# A nanobody against a Bacillaceae tRNA methyltransferase

The target was a tRNA methyltransferase from Bacillaceae, possibly a single domain of the enzyme. Its binding site was a largely helical surface of hydrophobic side chains interspersed with lysines.

Target sequence: MGIFKQIVNNKINRMSVKELLKYSKKYDVSLTDTQAATLVNIMKEKKVDIFNVEERKELIKKIARVTDQQTARKINQLIQELIAK

Starting nanobody (VHH, 123 residues): EVQLVESGGGLVQPGRSLTLSCAASGFTGGIAVGGWYRQAPGKQRELVAAIDMLGTFYADSVKGRFTISRDNAKNSIYLQMNSLRPEDTALYYCAIRPKNIYTDGDYDSSFYWGQGTQVTVSS

In silico complex, binder last:
Amino acid sequence: MGIFKQIVNNKINRMSVKELLKYSKKYDVSLTDTQAATLVNIMKEKKVDIFNVEERKELIKKIARVTDQQTARKINQLIQELIAK
Amino acid sequence: EVQLVESGGGLVQPGRSLTLSCAASGFTGGIAVGGWYRQAPGKQRELVAAIDMLGTFYADSVKGRFTISRDNAKNSIYLQMNSLRPEDTALYYCAIRPKNIYTDGDYDSSFYWGQGTQVTVSS
């Protein structure tokens, strides 16, 4: 795995609740404190390679379940920008 | 099309500072990812610093001394290098991934690279 991929995956998988809330505000995504905590716990249980299409799709489904379809779609768009797709 | 212009290298004494600049052109939408690499003679190229949507990254050897920044208005990234040491002597390359340039290649291999600017730290 290349160094930039490793940096991105590490940031995503090790994001704290405070960091997730900070980025949600920065990128205009509405997350409650409870939703952010739930998502962080999901990431702690199983690390995701966001460059892997199947793993990324599974993550987005979990995000939609915790939040809603509109929020998940917006997060998916931000992830696509992050991985330059 | 996409072009990078690096500047700011030179010969300096230990303990001094330099600012490297990398001005990019040939795309719209801004810089998605920026990075500075360095390569010393006989050594492998190493990532020194990077900046993306989720903040910055620094190699342990430069933490606290180097600062990467991005200026979206100038489509540029910078590396402020303070407290320079002889071990920082290297050819420094910028690498940029634009937001709106799509590629089929591997993420790490789809960056645009500058030709490098030499930094020499010597008495």

Numbering runs sequentially along each chain and follows no antibody scheme. At the start, the target's Phe4 was surrounded by the binder's Val33 in CDR1, Tyr37 and Leu47 in the framework, and Tyr107, Asp108 and Phe111 in CDR3. CDR2 covered a patch including the target's Ile7, Lys11, Tyr23, Tyr27 and Leu82, while CDR3 also reached the target's last residues, Ile83 to Lys85.

In each round a script edited the template, meaning the best design so far. All structures and binding outcomes were predicted by computer, and none was measured.

## CDR2 and the CDR3 contacts

Round 1 made the edit D52G, and predicted binding was far weaker. Asp52 in CDR2 had formed a salt bridge with the target's Lys11, whereas the glycine variant could not be placed reliably on the target. Glycine removes both charge and bulk and loosens the backbone, so the loss did not show that the charge itself was needed.

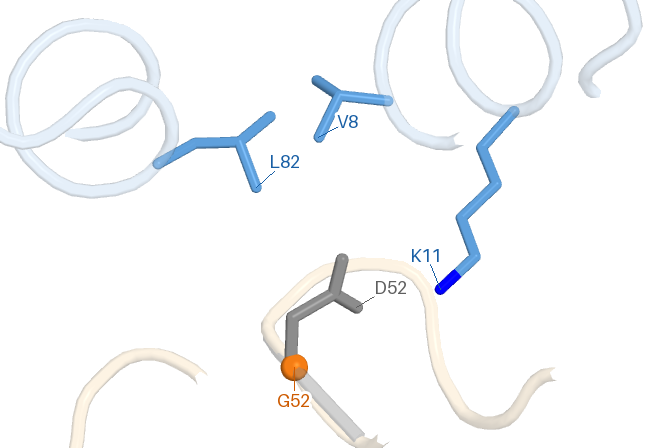
D52G laid onto the template's pose near the target's Val8, Lys11 and Leu82, with the old residue in gray, the new in orange and the target's in blue. Here and below, any dashes link polar atoms that lie close in one sampled model; the text goes by what most predictions agree on, which may be fewer bonds.

Round 2 combined L54A/F57Y/D106S and gave a large predicted loss. The binder's Leu54 had nestled among the target's Lys11, Ile12, Met15, Tyr23 and Leu82, its Phe57 had rested on the target's Ile7, and its Asp106 had paired with the target's Lys5. No dependable pose remained. The edits shrank a hydrophobic side chain, added a hydroxyl and removed a charge, and their effects could not be separated.

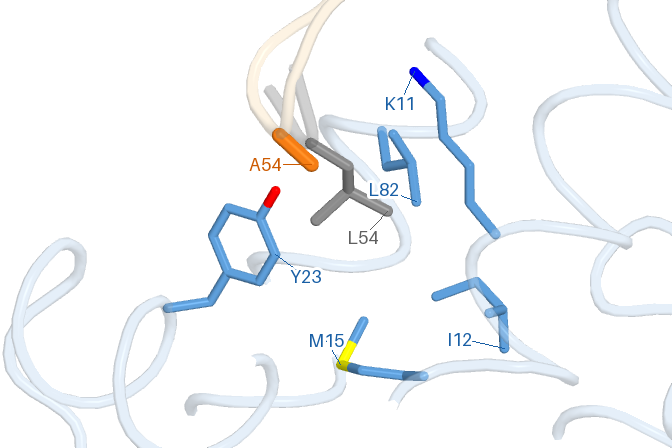
L54A laid onto the template's pose, with the target's Lys11, Ile12, Met15, Tyr23 and Leu82.

With G55E/F57W/D106S in round 3, predicted affinity was much lower. The backbone of the binder's Gly55 had hydrogen-bonded to the target's Lys11, and the other two edits altered the residues facing the target's Ile7 and Lys5. Glutamate may have strained a turn suited to glycine, but the modelled complex was too uncertain to implicate any one edit.

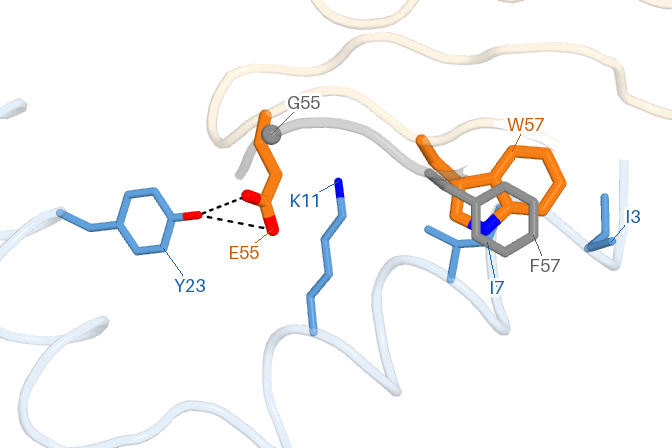
G55E and F57W beside the target's Ile3, Ile7, Lys11 and Tyr23.

Round 4 introduced R97P, which reduced predicted binding. Arg97, near the start of CDR3, had lain against the target's Ala84, and the variant had no well-defined pose. Proline lacks arginine's reach and restricts the backbone, so it may have cost the contact and redirected the loop.

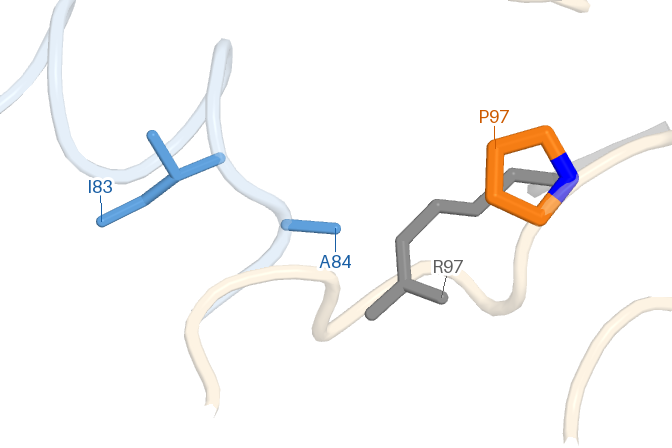
R97P laid onto the template's pose near the target's Ile83 and Ala84.

The M53V variant of round 5 was expected to be a far weaker binder. Met53 in CDR2 had touched the target's Tyr27, Glu81 and Leu82, with its backbone hydrogen-bonded to that tyrosine. With valine, no convincing arrangement emerged. A short, branched side chain probably could not span the surface that flexible methionine had covered.

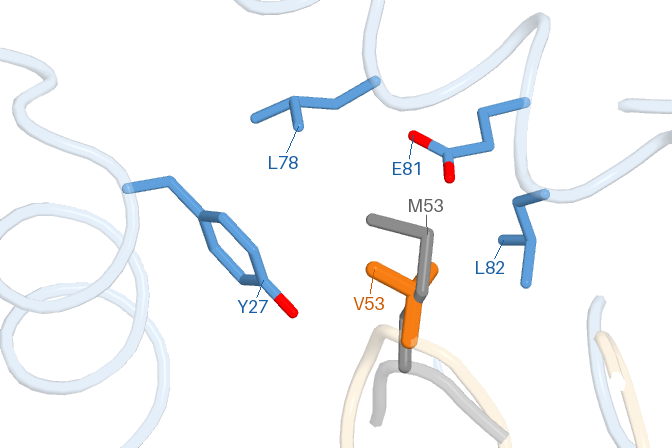
M53V with the target's Tyr27, Leu78, Glu81 and Leu82.

Round 6 tried F57I/Y107N/D108A, and predicted binding was greatly reduced. The binder's Tyr107 had contacted the target's Phe4, Lys5, Phe51, Ile83 and Ala84 and hydrogen-bonded to the target backbone at Leu82. Its neighbour Asp108 had bonded to the target backbone at Phe4 and Lys5, a natural role for a carboxylate near the start of a helix. The variant had no trustworthy pose. Losing both CDR3 side chains was a plausible cause, although the ring facing the target's Ile7 went with them.

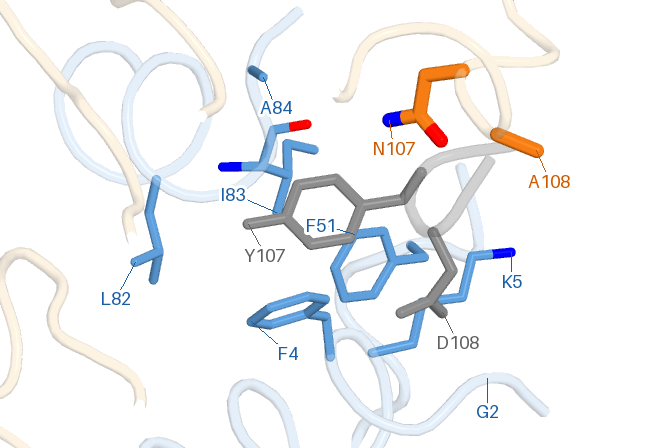
Y107N and D108A laid onto the template's pose, with target residues including Phe4, Lys5, Phe51 and Leu82.

## Around the target's Ile3, Phe4, Lys11 and Glu81

Round 7 applied F57W alone to the still unchanged starting design, and predicted binding was stronger. Phenylalanine at this CDR2 position had reached only the target's Ile7, while tryptophan covered both Ile3 and Ile7. The larger ring presumably buried more of that hydrophobic helix face. The result also suggested that the loss in round 3 involved G55E or D106S. Trp57 was carried forward in the new template.

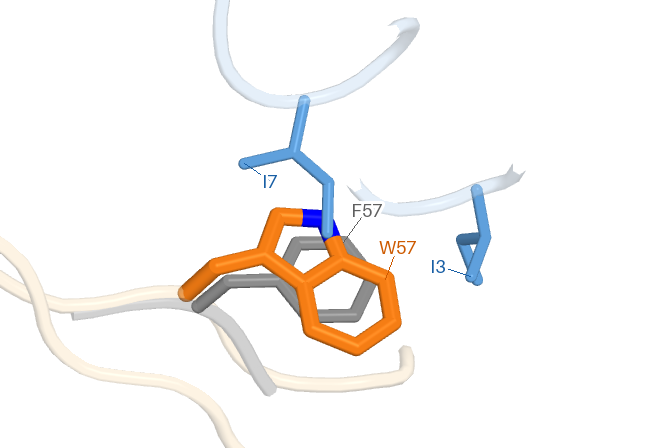
F57W beside the target's Ile3 and Ile7.

After K99R in round 8, predicted binding was essentially unchanged. Lys99 in CDR3 had made no lasting contact, whereas arginine formed a salt bridge with the target's Glu81. Exposed ion pairs often return little more than the cost of shedding water, which may have been the case here. The template kept lysine.

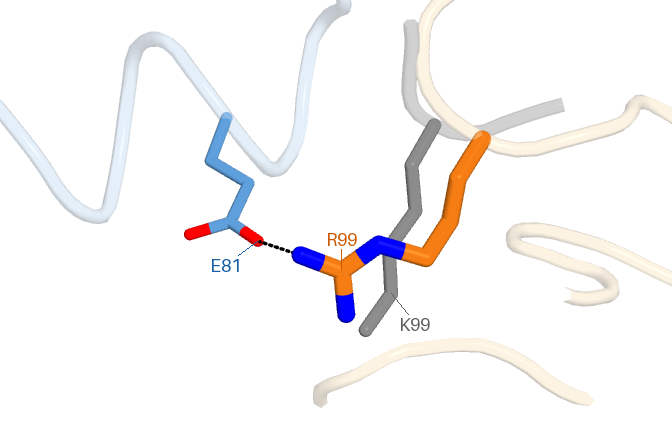
K99R and the target's Glu81.

Round 9 made the edit V33I, and predicted affinity was lower. Both residues sat against the target's Phe4. Elsewhere, the binder's Arg97 gained a hydrogen bond to the target backbone at Ala84, but its Tyr107 left the target's Val8 and its Asp108 lost bonds to the target backbone at Ile3 and Lys5. In this template, the extra carbon may have nudged the target helix away from CDR3. The edit was not kept.

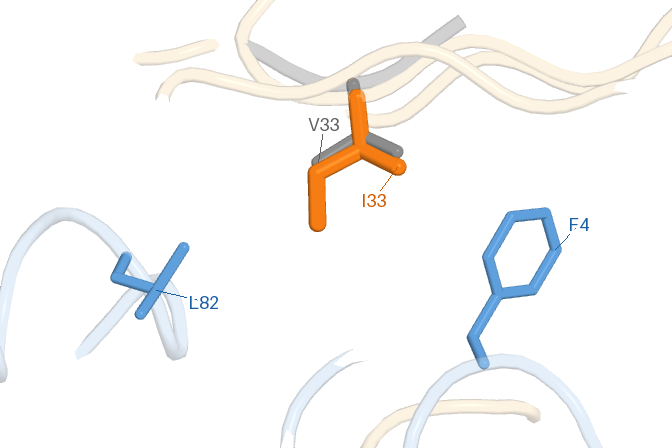
V33I with the target's Phe4 and Leu82.

Round 10 joined V33I/D52F/K99R and produced a predicted gain. Where the binder's Asp52 had formed a salt bridge, Phe52 lay against the target's Ile7, Val8, Lys11 and Leu82. The binder's Ile33 stayed on the target's Phe4, and its Arg99 touched and paired with the target's Glu81. Three other contacts lapsed: those of the binder's Gly55, Tyr107 and Asp108 with the target's Lys11, Val8 and Ile3, respectively.

The surroundings of position 52 were thus largely nonpolar, counting the lysine's hydrocarbon stem. A need to fill that space would fit both this result and the loss with glycine. However, D52F was never tried alone, so the gain belonged to the combination, even though neither companion had helped singly. All three edits entered the template.

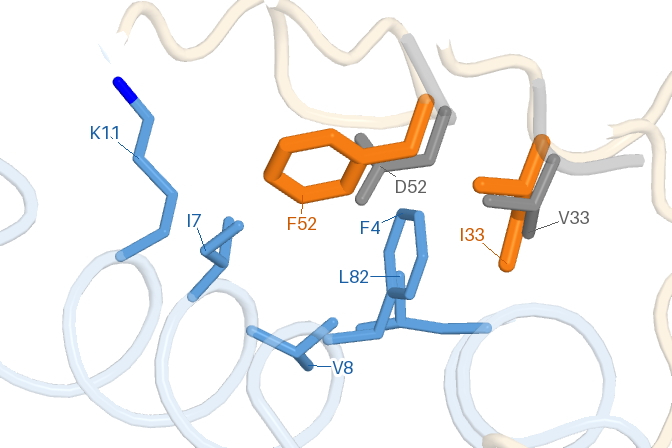
D52F and V33I with the target's Phe4, Ile7, Val8, Lys11 and Leu82.

## CDR3 and the end of the target chain

Round 11 introduced D104G, and predicted binding improved. The binder's Asp104 had had no stable partner on the target. After the edit, both Gly104 and its neighbour Thr103 formed backbone-to-backbone hydrogen bonds with the target's Lys85. The binder's Tyr107 and Asp108 recovered the contacts lost in round 10, while its Arg97 stopped leaning on the target's Ala84. Glycine's small size and conformational freedom probably let the two backbones meet. This variant became the template.

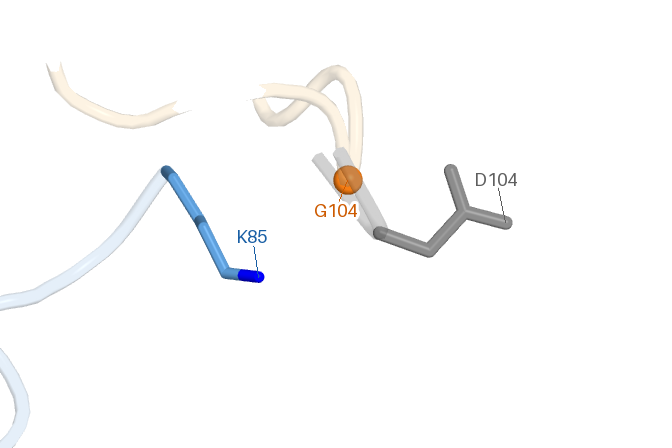
D104G and the target's Lys85.

In round 12, G105W brought a large predicted loss. The binder's Gly105 had only grazed the target's Lys85, and tryptophan found no steady contact. The backbone bonds from binder positions 103 and 104 to that lysine disappeared, as did the contact between the binder's Trp57 and the target's Ile3. The bulky ring seemed to distort the loop while adding nothing to the interface.

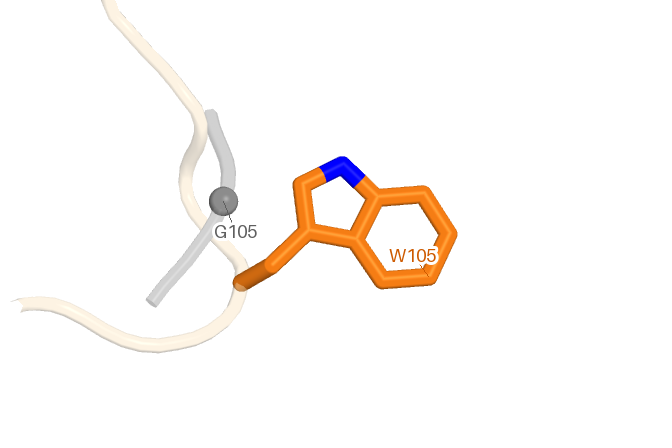
G105W, with no target residue near enough to be drawn.

Round 13 tried Y102L/T103I/Y107R, and predicted binding was much weaker. The binder's Tyr102 had rested on the target's Ala84 and Lys85, its Thr103 had hydrogen-bonded to that lysine, and its Tyr107 had bridged residues from both ends of the target chain. None of the replacements held a contact. The pose shifted, and the binder's Tyr37, Leu47 and Ala50 all lost the target's Phe4. A charge in Tyr107's mostly hydrophobic niche was a plausible difficulty, but no variant isolated it.

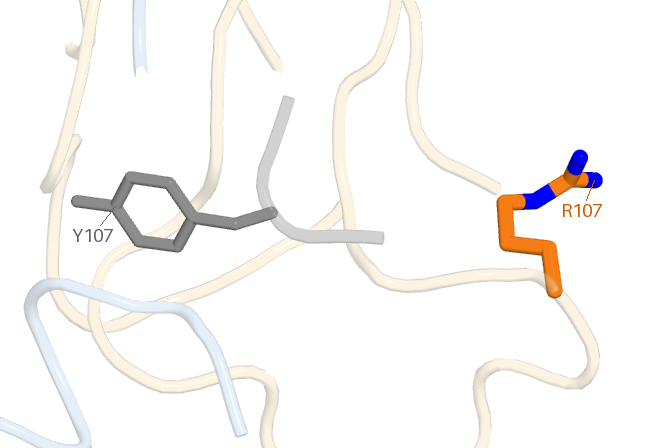
Y107R with the old binder laid onto the new pose and no target residue within drawing range.

With G104L in round 14, predicted affinity was far lower. Leucine made no consistent contact, and the backbone bonds from binder positions 103 and 104 to the target's Lys85 were lost. The binder's Tyr107 and Asp108 also parted from the target's Val8 and Gly2, respectively. Since neither aspartate nor leucine supported the backbone pairing, the obstacle was probably the presence of a side chain, whatever its polarity.

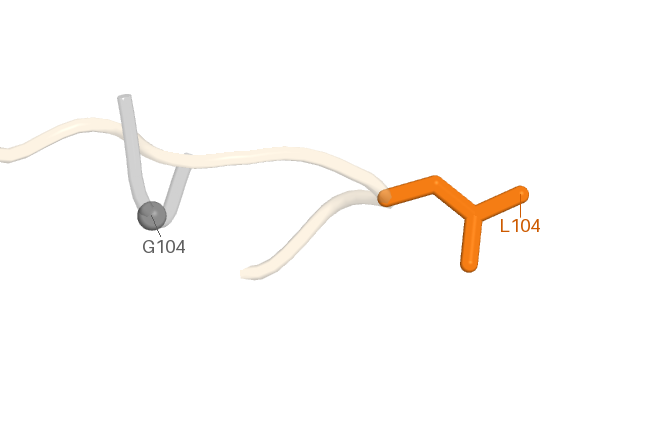
G104L with the old binder laid onto the new pose and no target residue close enough to show.

## The hydrophobic side chains of CDR2

Round 15 made the edit W57N, giving a design expected to be a much weaker binder. Asparagine still touched the target's Ile7 but no longer reached Ile3. The binder's Tyr37 and Leu47 picked up contacts with these isoleucines, while CDR3 lost its backbone pairing with the target's Lys85. Together with round 7, this suggested that the two isoleucines favored a broad nonpolar cover, which a small amide could not supply.

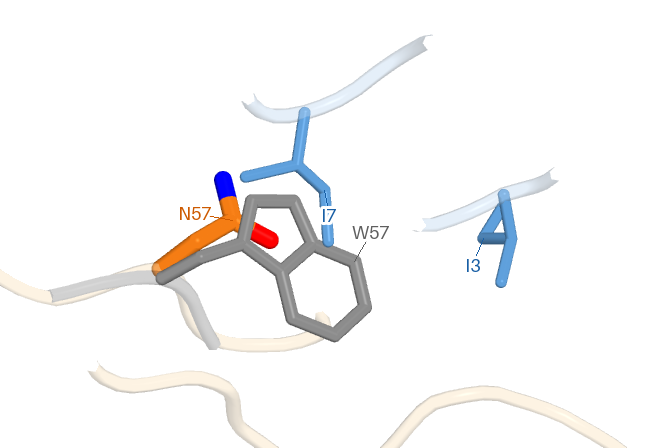
W57N beside the target's Ile3 and Ile7.

Round 16 tried L54I, and predicted binding was sharply reduced. Isoleucine kept all five of leucine's target partners and the backbone hydrogen bond to the target's Tyr23, so the local contacts did not explain the result. Farther away, the binder's Phe52 lost the target's Leu82 and CDR3 lost its backbone pairing with the target's Lys85, although the binder's Asp106 gained a salt bridge to the target's Lys5. Branching closer to the backbone may have altered how the whole nanobody was seated.

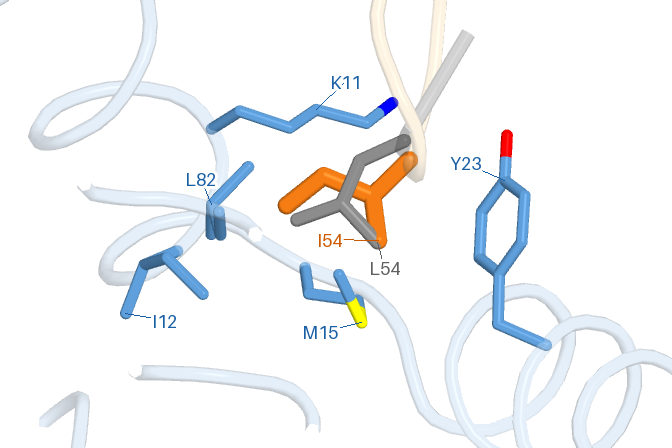
L54I among the target's Lys11, Ile12, Met15, Tyr23 and Leu82.

## The interface as a whole

The best design was the template from round 11, carrying V33I/D52F/F57W/K99R/D104G. Its predicted binding was far stronger than that of the starting nanobody, and its interface was modelled with confidence.

Final sequence: EVQLVESGGGLVQPGRSLTLSCAASGFTGGIAIGGWYRQAPGKQRELVAAIFMLGTWYADSVKGRFTISRDNAKNSIYLQMNSLRPEDTALYYCAIRPRNIYTGGDYDSSFYWGQGTQVTVSS

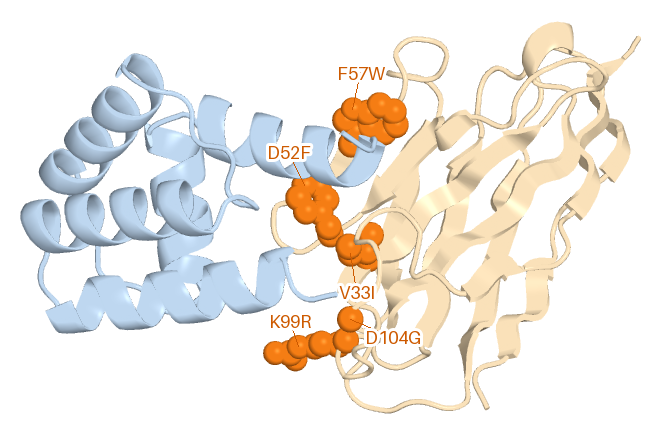
The final complex, with the target in pale blue, the binder in pale orange and the side chains that differ from the start as orange spheres.

The predictions favored a binder that covered the target's helices with well-fitted hydrophobic side chains. In CDR2, that meant a large aromatic ring at 57 over the target's Ile3 and Ile7, flexible methionine at 53 and leucine at 54. Phenylalanine at 52 was favored in the company of Ile33 and Arg99. The target's Phe4 remained enclosed by binder positions 33, 37, 47, 50, 107, 108 and 111.

In CDR3, the favored arrangement held the target's backbone at both ends, through Asp108 near the start of the first helix and through Thr103 and Gly104 at the target's Lys85, with glycine also preferred at 105. Aromatic Tyr107 linked the two regions, although its role and that of Asp108 were inferred only from contacts and combined edits.

The predictions disfavored glycine at binder position 52, the β-branched replacements at 53 and 54, a small polar residue at 57, proline at 97 and bulk at 104 or 105. An added salt bridge to the target's Glu81 was not enough by itself to raise predicted affinity.